# Designing a minibinder against a Nocardioidaceae phosphoesterase domain

The target was a phosphoesterase HXTX domain-containing protein from Nocardioidaceae. Its site consisted largely of loops and mixed arginines with histidines and nonpolar patches.

Target sequence: MADSPLIVTLLLDEPTQERFEAERRELFPAGRTAVGAHVTLFHALPAALRPDVEDALGSAADRPRLPVAVEEVRPLGRGAAYRLGCPPLVDLHAGLQERWHDHLTRQDAQPLSLHVTVQNKVDADEARATVERLRSGFEPWECTGVALELWRYDGGPWTHLRRFDLRT

Starting binder, 88 residues: PEFFLSAAQAELFEALYRAYSAFLSQEDALERYYKERGDEEAFIEVRNAFFDLVDQLFDLLGLDDFEFEDEDQYFYILEQYYEEYLRR

Co-folded model of the target and the binder:
Amino acid sequence: MADSPLIVTLLLDEPTQERFEAERRELFPAGRTAVGAHVTLFHALPAALRPDVEDALGSAADRPRLPVAVEEVRPLGRGAAYRLGCPPLVDLHAGLQERWHDHLTRQDAQPLSLHVTVQNKVDADEARATVERLRSGFEPWECTGVALELWRYDGGPWTHLRRFDLRT
Amino acid sequence: PEFFLSAAQAELFEALYRAYSAFLSQEDALERYYKERGDEEAFIEVRNAFFDLVDQLFDLLGLDDFEFEDEDQYFYILEQYYEEYLRR
């Protein structure tokens, strides 16, 4: 039986999550979004790996909350994202990549590219206008990574499986 | 997912998938290259050209009505079809 793969994300503090959710509601094409604002660490881990993934995330979460820089607006061509910076998370992710080396897809074997997408699937002129608008008022700020989250990809929507809180 | 490709379509699918997969492995480096040269518009054009490859792949697979809100899921979907292709 082909099983739905696992997704690992970083959860940001509530005010930051709410800010990105509001921007997504404004900027994505009309209609329901299948997924809320997210910071993806792994896109498709094998379902069979779930016990090891939960164990590894539990151990990884035994650390202080993470300072996360929101560094810049990144144009996507047909949308916009924010580029994020978090060196400790990059190190943690690299360790998880090594742990799961033989199980990674091509995408998950790449170096971590931290971002939050706030617009996609619009034409290029609309995306350019969005990037210009977001940049015009943008100043880098710091937010907080508060948890790791585990999800299952069910063909469109993600099913939440477990939250691993970082230490306050 | 079930699909059928002619021999010519299968050859095109392989070529397009390899090009898209290669782009994903190099995207950050390409972005830095163009930004350092002050040419962000050129990078946007390159990026848009590679998402035209995604459109062609989805068309080839009969998924032109399929919509993702997040680019992250494009790779997973295309990989599932590529694995199915390899089994044939």

All structures and changes in binding described here were computed, not measured. Each step mutated the binder and compared it with the template, the best design so far.

## The second and third helices and their connecting loop

The first step put serine in place of Asn48, alanine in place of Glu71 and valine in place of Asp72, which had touched target Gly77, Asn120 and His43, respectively. The variant ranked far lower and could not be placed reliably. Lost polar groups, including the one hydrogen-bonding to His43, may have contributed.

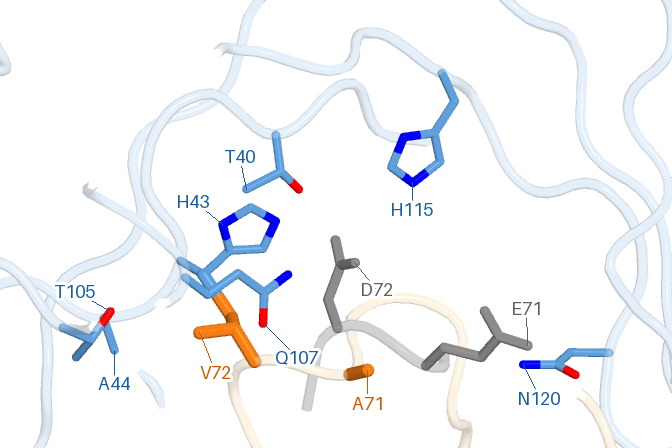
Valine in place of Asp72 and alanine in place of Glu71 near target His43 and Asn120, with old side chains gray, new ones orange and target residues blue. Only one of the repeated predictions is pictured each time, with dashes for its possible hydrogen bonds; some don't hold up in repeat predictions, and the text doesn't count them.

Next came tyrosine in place of Glu40, isoleucine in place of Arg47 and valine in place of Gln73. These had paired with target Arg135, hydrogen-bonded to the target's Leu76 backbone and rested against its Tyr153, respectively. Predicted binding was far worse, with no dependable complex to show which mutation mattered.

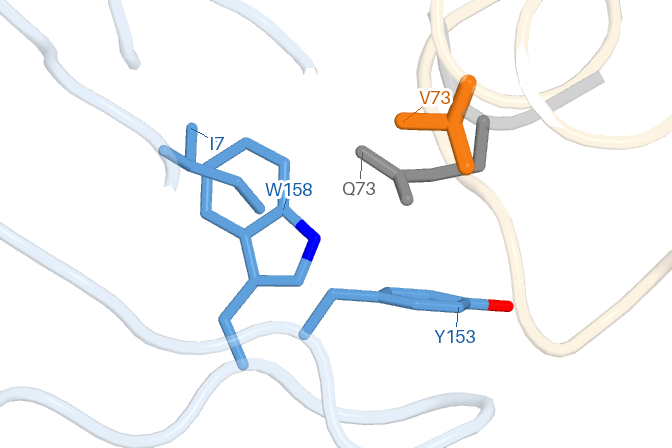
Valine in place of Gln73, near target Ile7, Tyr153 and Trp158.

Phenylalanine was then tried in place of Glu79, which grazed target Thr105 and Arg106. It ranked lower. The ring found no lasting partner, and despite new polar contacts elsewhere, an acid probably suited the nearby arginine better.

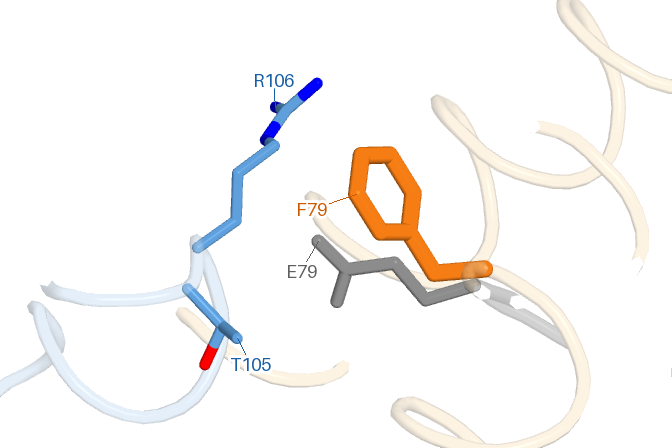
Phenylalanine in place of Glu79, near target Thr105 and Arg106.

Another step combined valine in place of Glu69, glutamine in place of Glu71 and threonine in place of Ile77. Glu69 had paired with target Arg24 and lain against Phe28, Thr33 and Val35; the others touched target Asn120 and, faintly, Tyr153. The design ranked far lower and its position was uncertain, possibly because the loop had lost acids facing a basic surface.

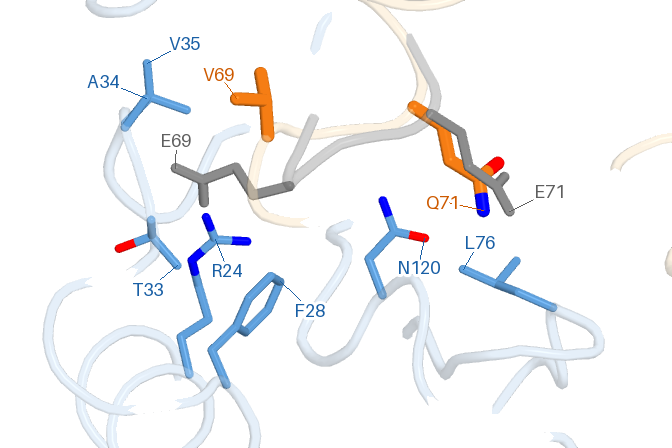
Valine in place of Glu69 and glutamine in place of Glu71, near target Arg24, Val35 and Asn120.

Arginine went in place of Tyr76, whose ring nestled among target Pro5, Ala44 and Tyr153. This mutation alone was predicted to bind far worse. No convincing complex emerged, suggesting that this largely nonpolar patch favored a ring over a positive charge.

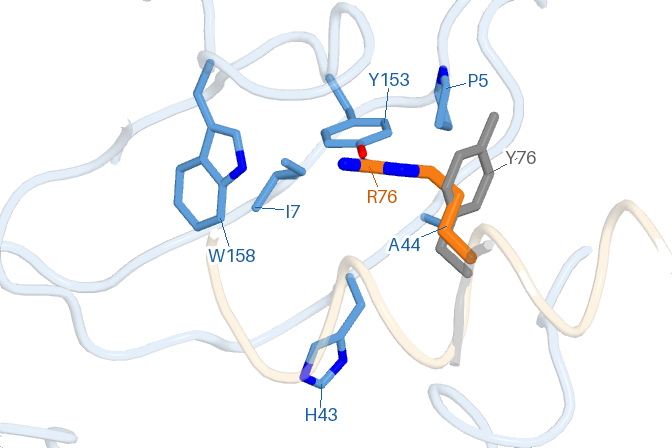
Arginine in place of Tyr76, overlaid on the template's pose near target Pro5, Ala44 and Tyr153.

## The first helix and the loop

Lysine in place of Ala10, which had no stable target contact, left the ranking essentially unchanged. The lysine also stayed clear of the target, and the original template was kept.

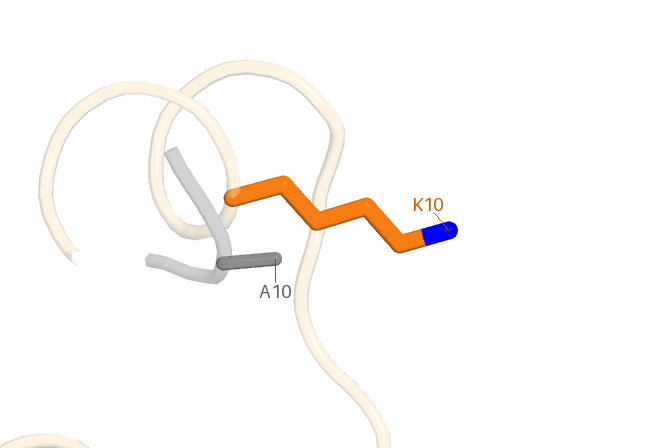
Lysine in place of Ala10, with no target residue close enough to draw.

The following step put phenylalanine in place of Tyr17, valine in place of Asp70 and leucine in place of Tyr76. Tyr17 had brushed target Arg106, Asp70 had hydrogen-bonded to target His38, and Tyr76 had covered the nonpolar patch. The combination ranked lower. Phenylalanine made no lasting contact, valine lost the hydrogen bond, and leucine kept Pro5 and Tyr153 but missed Ala44. Any of these losses could have counted.

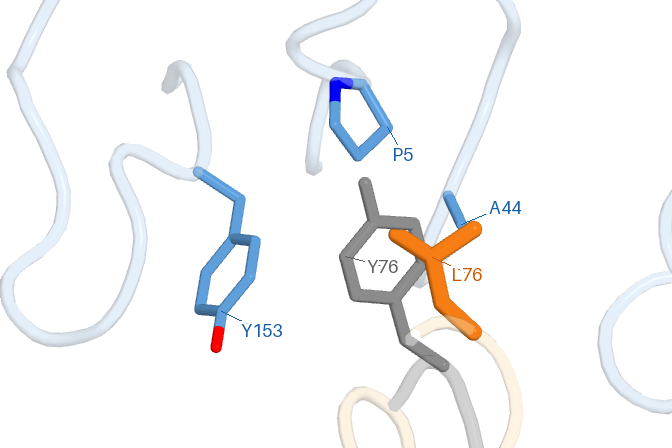
Leucine in place of Tyr76, near target Pro5, Ala44 and Tyr153.

Glutamine in place of Glu27, the partner of target Arg74, came with tryptophan in place of Arg47 and threonine in place of Glu69, which had engaged target Leu76 and Arg24. The variant was predicted to bind worse. Both salt bridges disappeared, and tryptophan touched Leu76 without the backbone hydrogen bond, although threonine bonded to the target backbone at Arg32 and Ala34.

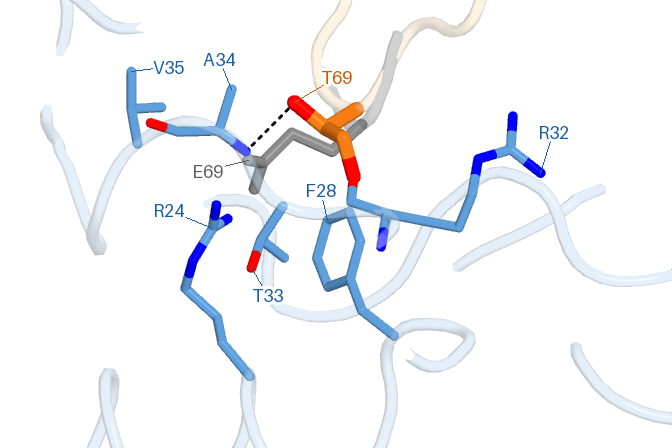
Threonine in place of Glu69, near target Arg24, Arg32, Thr33 and Ala34.

Threonine in place of Glu69 was then tested alone, at the same position beside target Arg24. It ranked about level with the template and was not retained. Threonine touched only target Thr33, so the salt bridge seemed dispensable, and the previous loss more likely involved binder position 27 or 47.

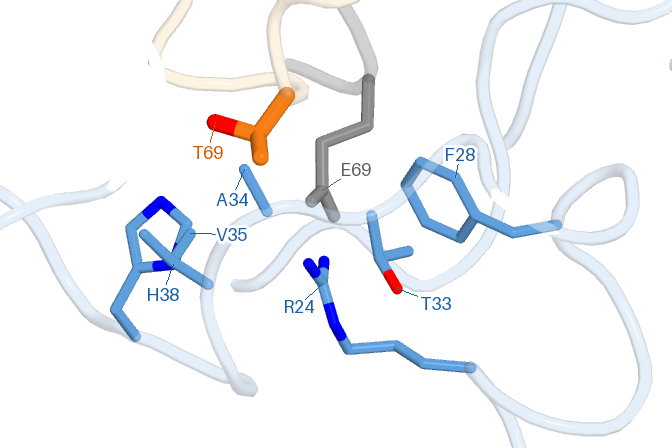
Threonine in place of Glu69, near target Arg24, Phe28 and Thr33.

## The helices around target Arg106 and Pro75

Tryptophan was introduced in place of Phe23, which had no persistent target contact. It ranked higher and became the template. Tryptophan made no such contact either, but binder Leu24, Asp72 and Phe75 gained contacts with target Gln107, His38 and Arg106, respectively. The larger ring may have adjusted the binder's own packing.

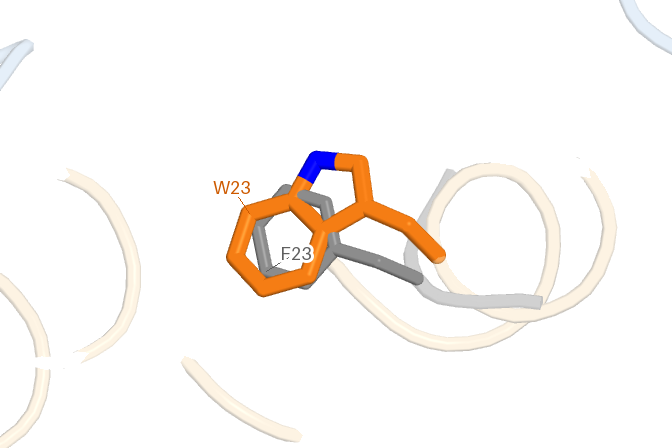
Tryptophan in place of Phe23, with no target residue close enough to draw.

Tyrosine in place of Ser25, which skimmed target Gln110, accompanied leucine in place of Glu40 and glutamine in place of Tyr76, which had met target Arg135 and the Pro5 patch. The result ranked far lower, without a credible binding position. Loss of the ring at 76 again offered a plausible, though not isolated, cause.

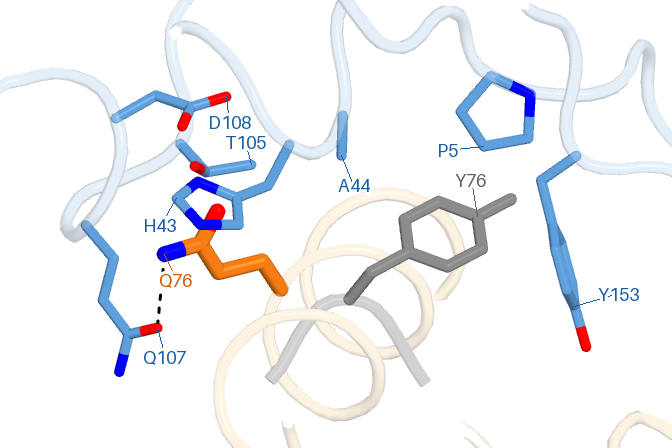
Glutamine in place of Tyr76, near target Pro5, Ala44 and Tyr153.

Arginine went in place of both Ser21 and Phe75, with alanine in place of Glu79. Each old residue had touched target Arg106, Ser21 through a hydrogen bond and Glu79 only lightly. The design was predicted to bind far worse. It had no reliable placement, perhaps because the added positive charge repelled Arg106.

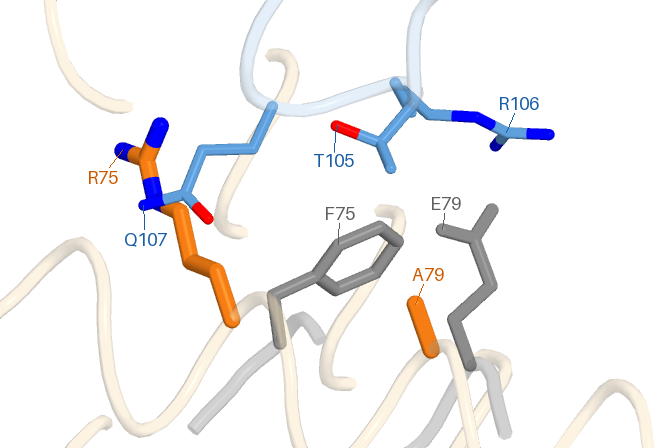
Arginine in place of Phe75 and alanine in place of Glu79, overlaid on the template's pose near target Arg106 and Gln107.

The next step used valine in place of Ile44 and alanine in place of Asn48, which lay against target Pro75 and Gly77, plus tyrosine in place of the noncontacting Glu84. It ranked higher, and all three were carried forward. The smaller residues kept their contacts, Tyr84 made none, and binder Asp55 and Glu71 gained salt bridges to target Arg78. Reduced bulk may have let the helix sit closer.

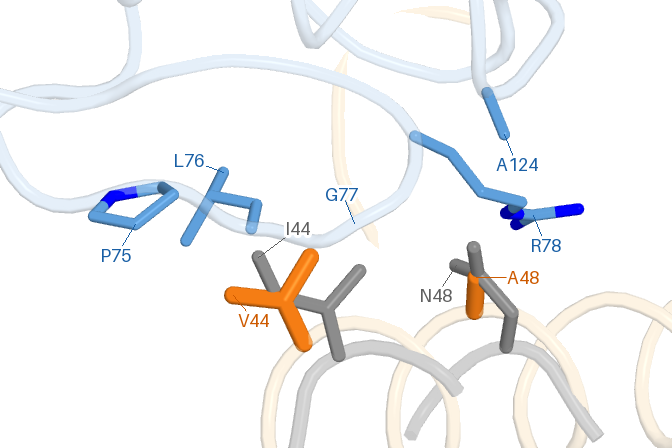
Alanine in place of Asn48 and valine in place of Ile44, near target Pro75, Gly77 and Arg78.

## The face toward target Arg74 and Gln107

Histidine in place of Leu24, tyrosine in place of Lys35 and tryptophan in place of Phe51 altered residues that had met target Gln107, Glu72 and Arg78, respectively. The variant ranked far lower. Histidine kept Gln107, tyrosine lay against target Arg74, and tryptophan contacted target Leu76 and Arg78. However, the salt bridges from binder positions 27, 31 and 35 to target Arg74, Arg83 and Glu72 were lost, probably outweighing the new packing.

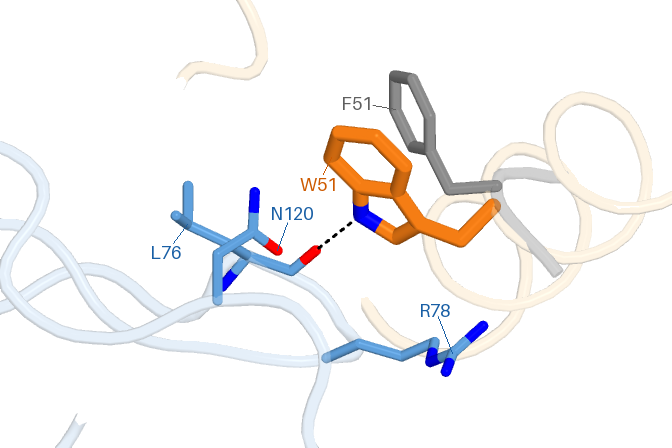
Tryptophan in place of Phe51, near target Leu76, Arg78 and Asn120.

Leucine went in place of both Asp28 and Gln80, which had grazed target Ser113 and Ala2, with methionine in place of Phe75, which rested on target Arg106. This design was predicted to bind better and became the template. Leu28 packed against Ser113, Met75 reached both Arg106 and Gln107, and Leu80 had no stable contact. Binder Tyr17 gained a hydrogen bond and Glu79 a salt bridge to Arg106, while Asp70 lost its bond to target His38. Flexible methionine may have made room, but no mutation was tested separately.

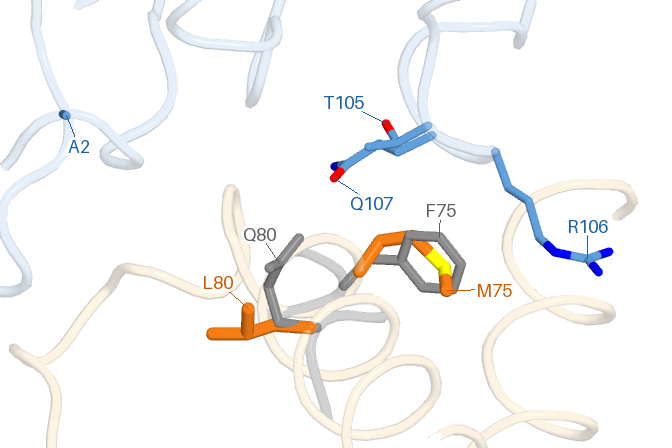
Methionine in place of Phe75 and leucine in place of Gln80, near target Ala2, Arg106 and Gln107.

Glycine in place of Glu27, which formed a salt bridge with target Arg74, ranked far lower. The complex could not be modelled with confidence. Together with the earlier glutamine variant, this suggested that the charge mattered, although glycine could also have loosened the helix.

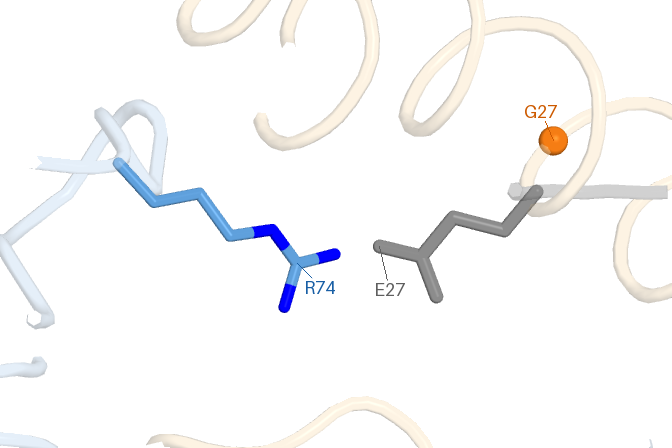
Glycine in place of Glu27, overlaid on the template's pose near target Arg74.

Methionine in place of Pro1 and serine in place of Ala29, both noncontacting, were combined with aspartate in place of Arg47, which bonded to the target's Leu76 backbone. Predicted binding was far worse. Aspartate contacted target Gly77 instead, the binder shifted, and its Ser21, Glu27 and Leu28 lost contacts with target Arg106, Arg74 and Ser113. Arginine's reach and hydrogen bond may have helped position the binder despite the like charge of Arg74.

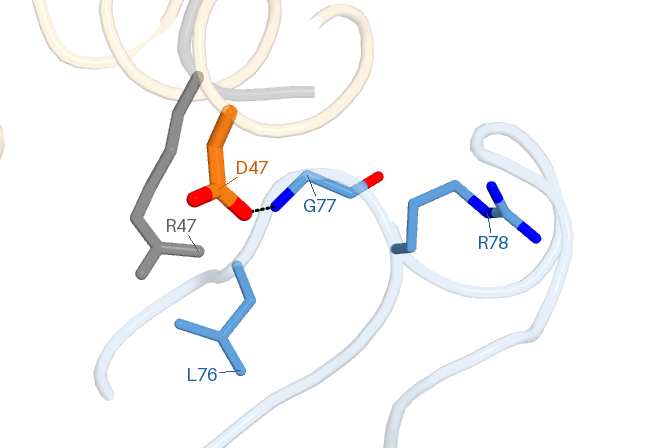
Aspartate in place of Arg47, near target Leu76, Gly77 and Arg78.

## The whole interface

The best design carried Trp23, Leu28, Val44, Ala48, Met75, Leu80 and Tyr84. It ranked far higher than the start and had a confidently predicted interface.

Final sequence: PEFFLSAAQAELFEALYRAYSAWLSQELALERYYKERGDEEAFVEVRAAFFDLVDQLFDLLGLDDFEFEDEDQYMYILELYYEYYLRR

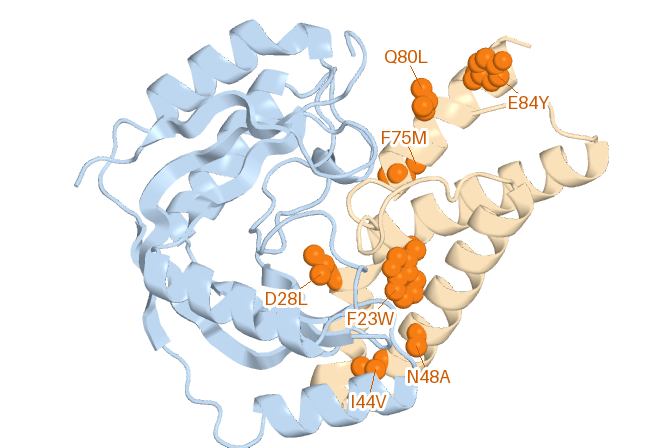
The final complex, with the target pale blue, the binder pale orange and side chains differing from the start as orange spheres.

The predictions favored a binder that met this target's arginines with acids. Single mutations supported Glu27 opposite target Arg74 and Glu79 opposite target Arg106, while binder Glu31, Glu40, Glu41, Asp52, Asp55 and Glu71 supplied further salt bridges. They also favored aromatic Tyr76 on the target's Pro5, Ala44 and Tyr153, and the noncontacting Trp23. Combined mutations pointed less firmly to small nonpolar residues at binder positions 44 and 48, leucine at 28, methionine at 75 and retention of Arg47. Position 69 tolerated threonine.

The predictions disfavored removing the acid at 27, placing a charged or small polar side chain at 76, adding positive charge beside target Arg106, and trading the first helix's salt bridges for bulky rings.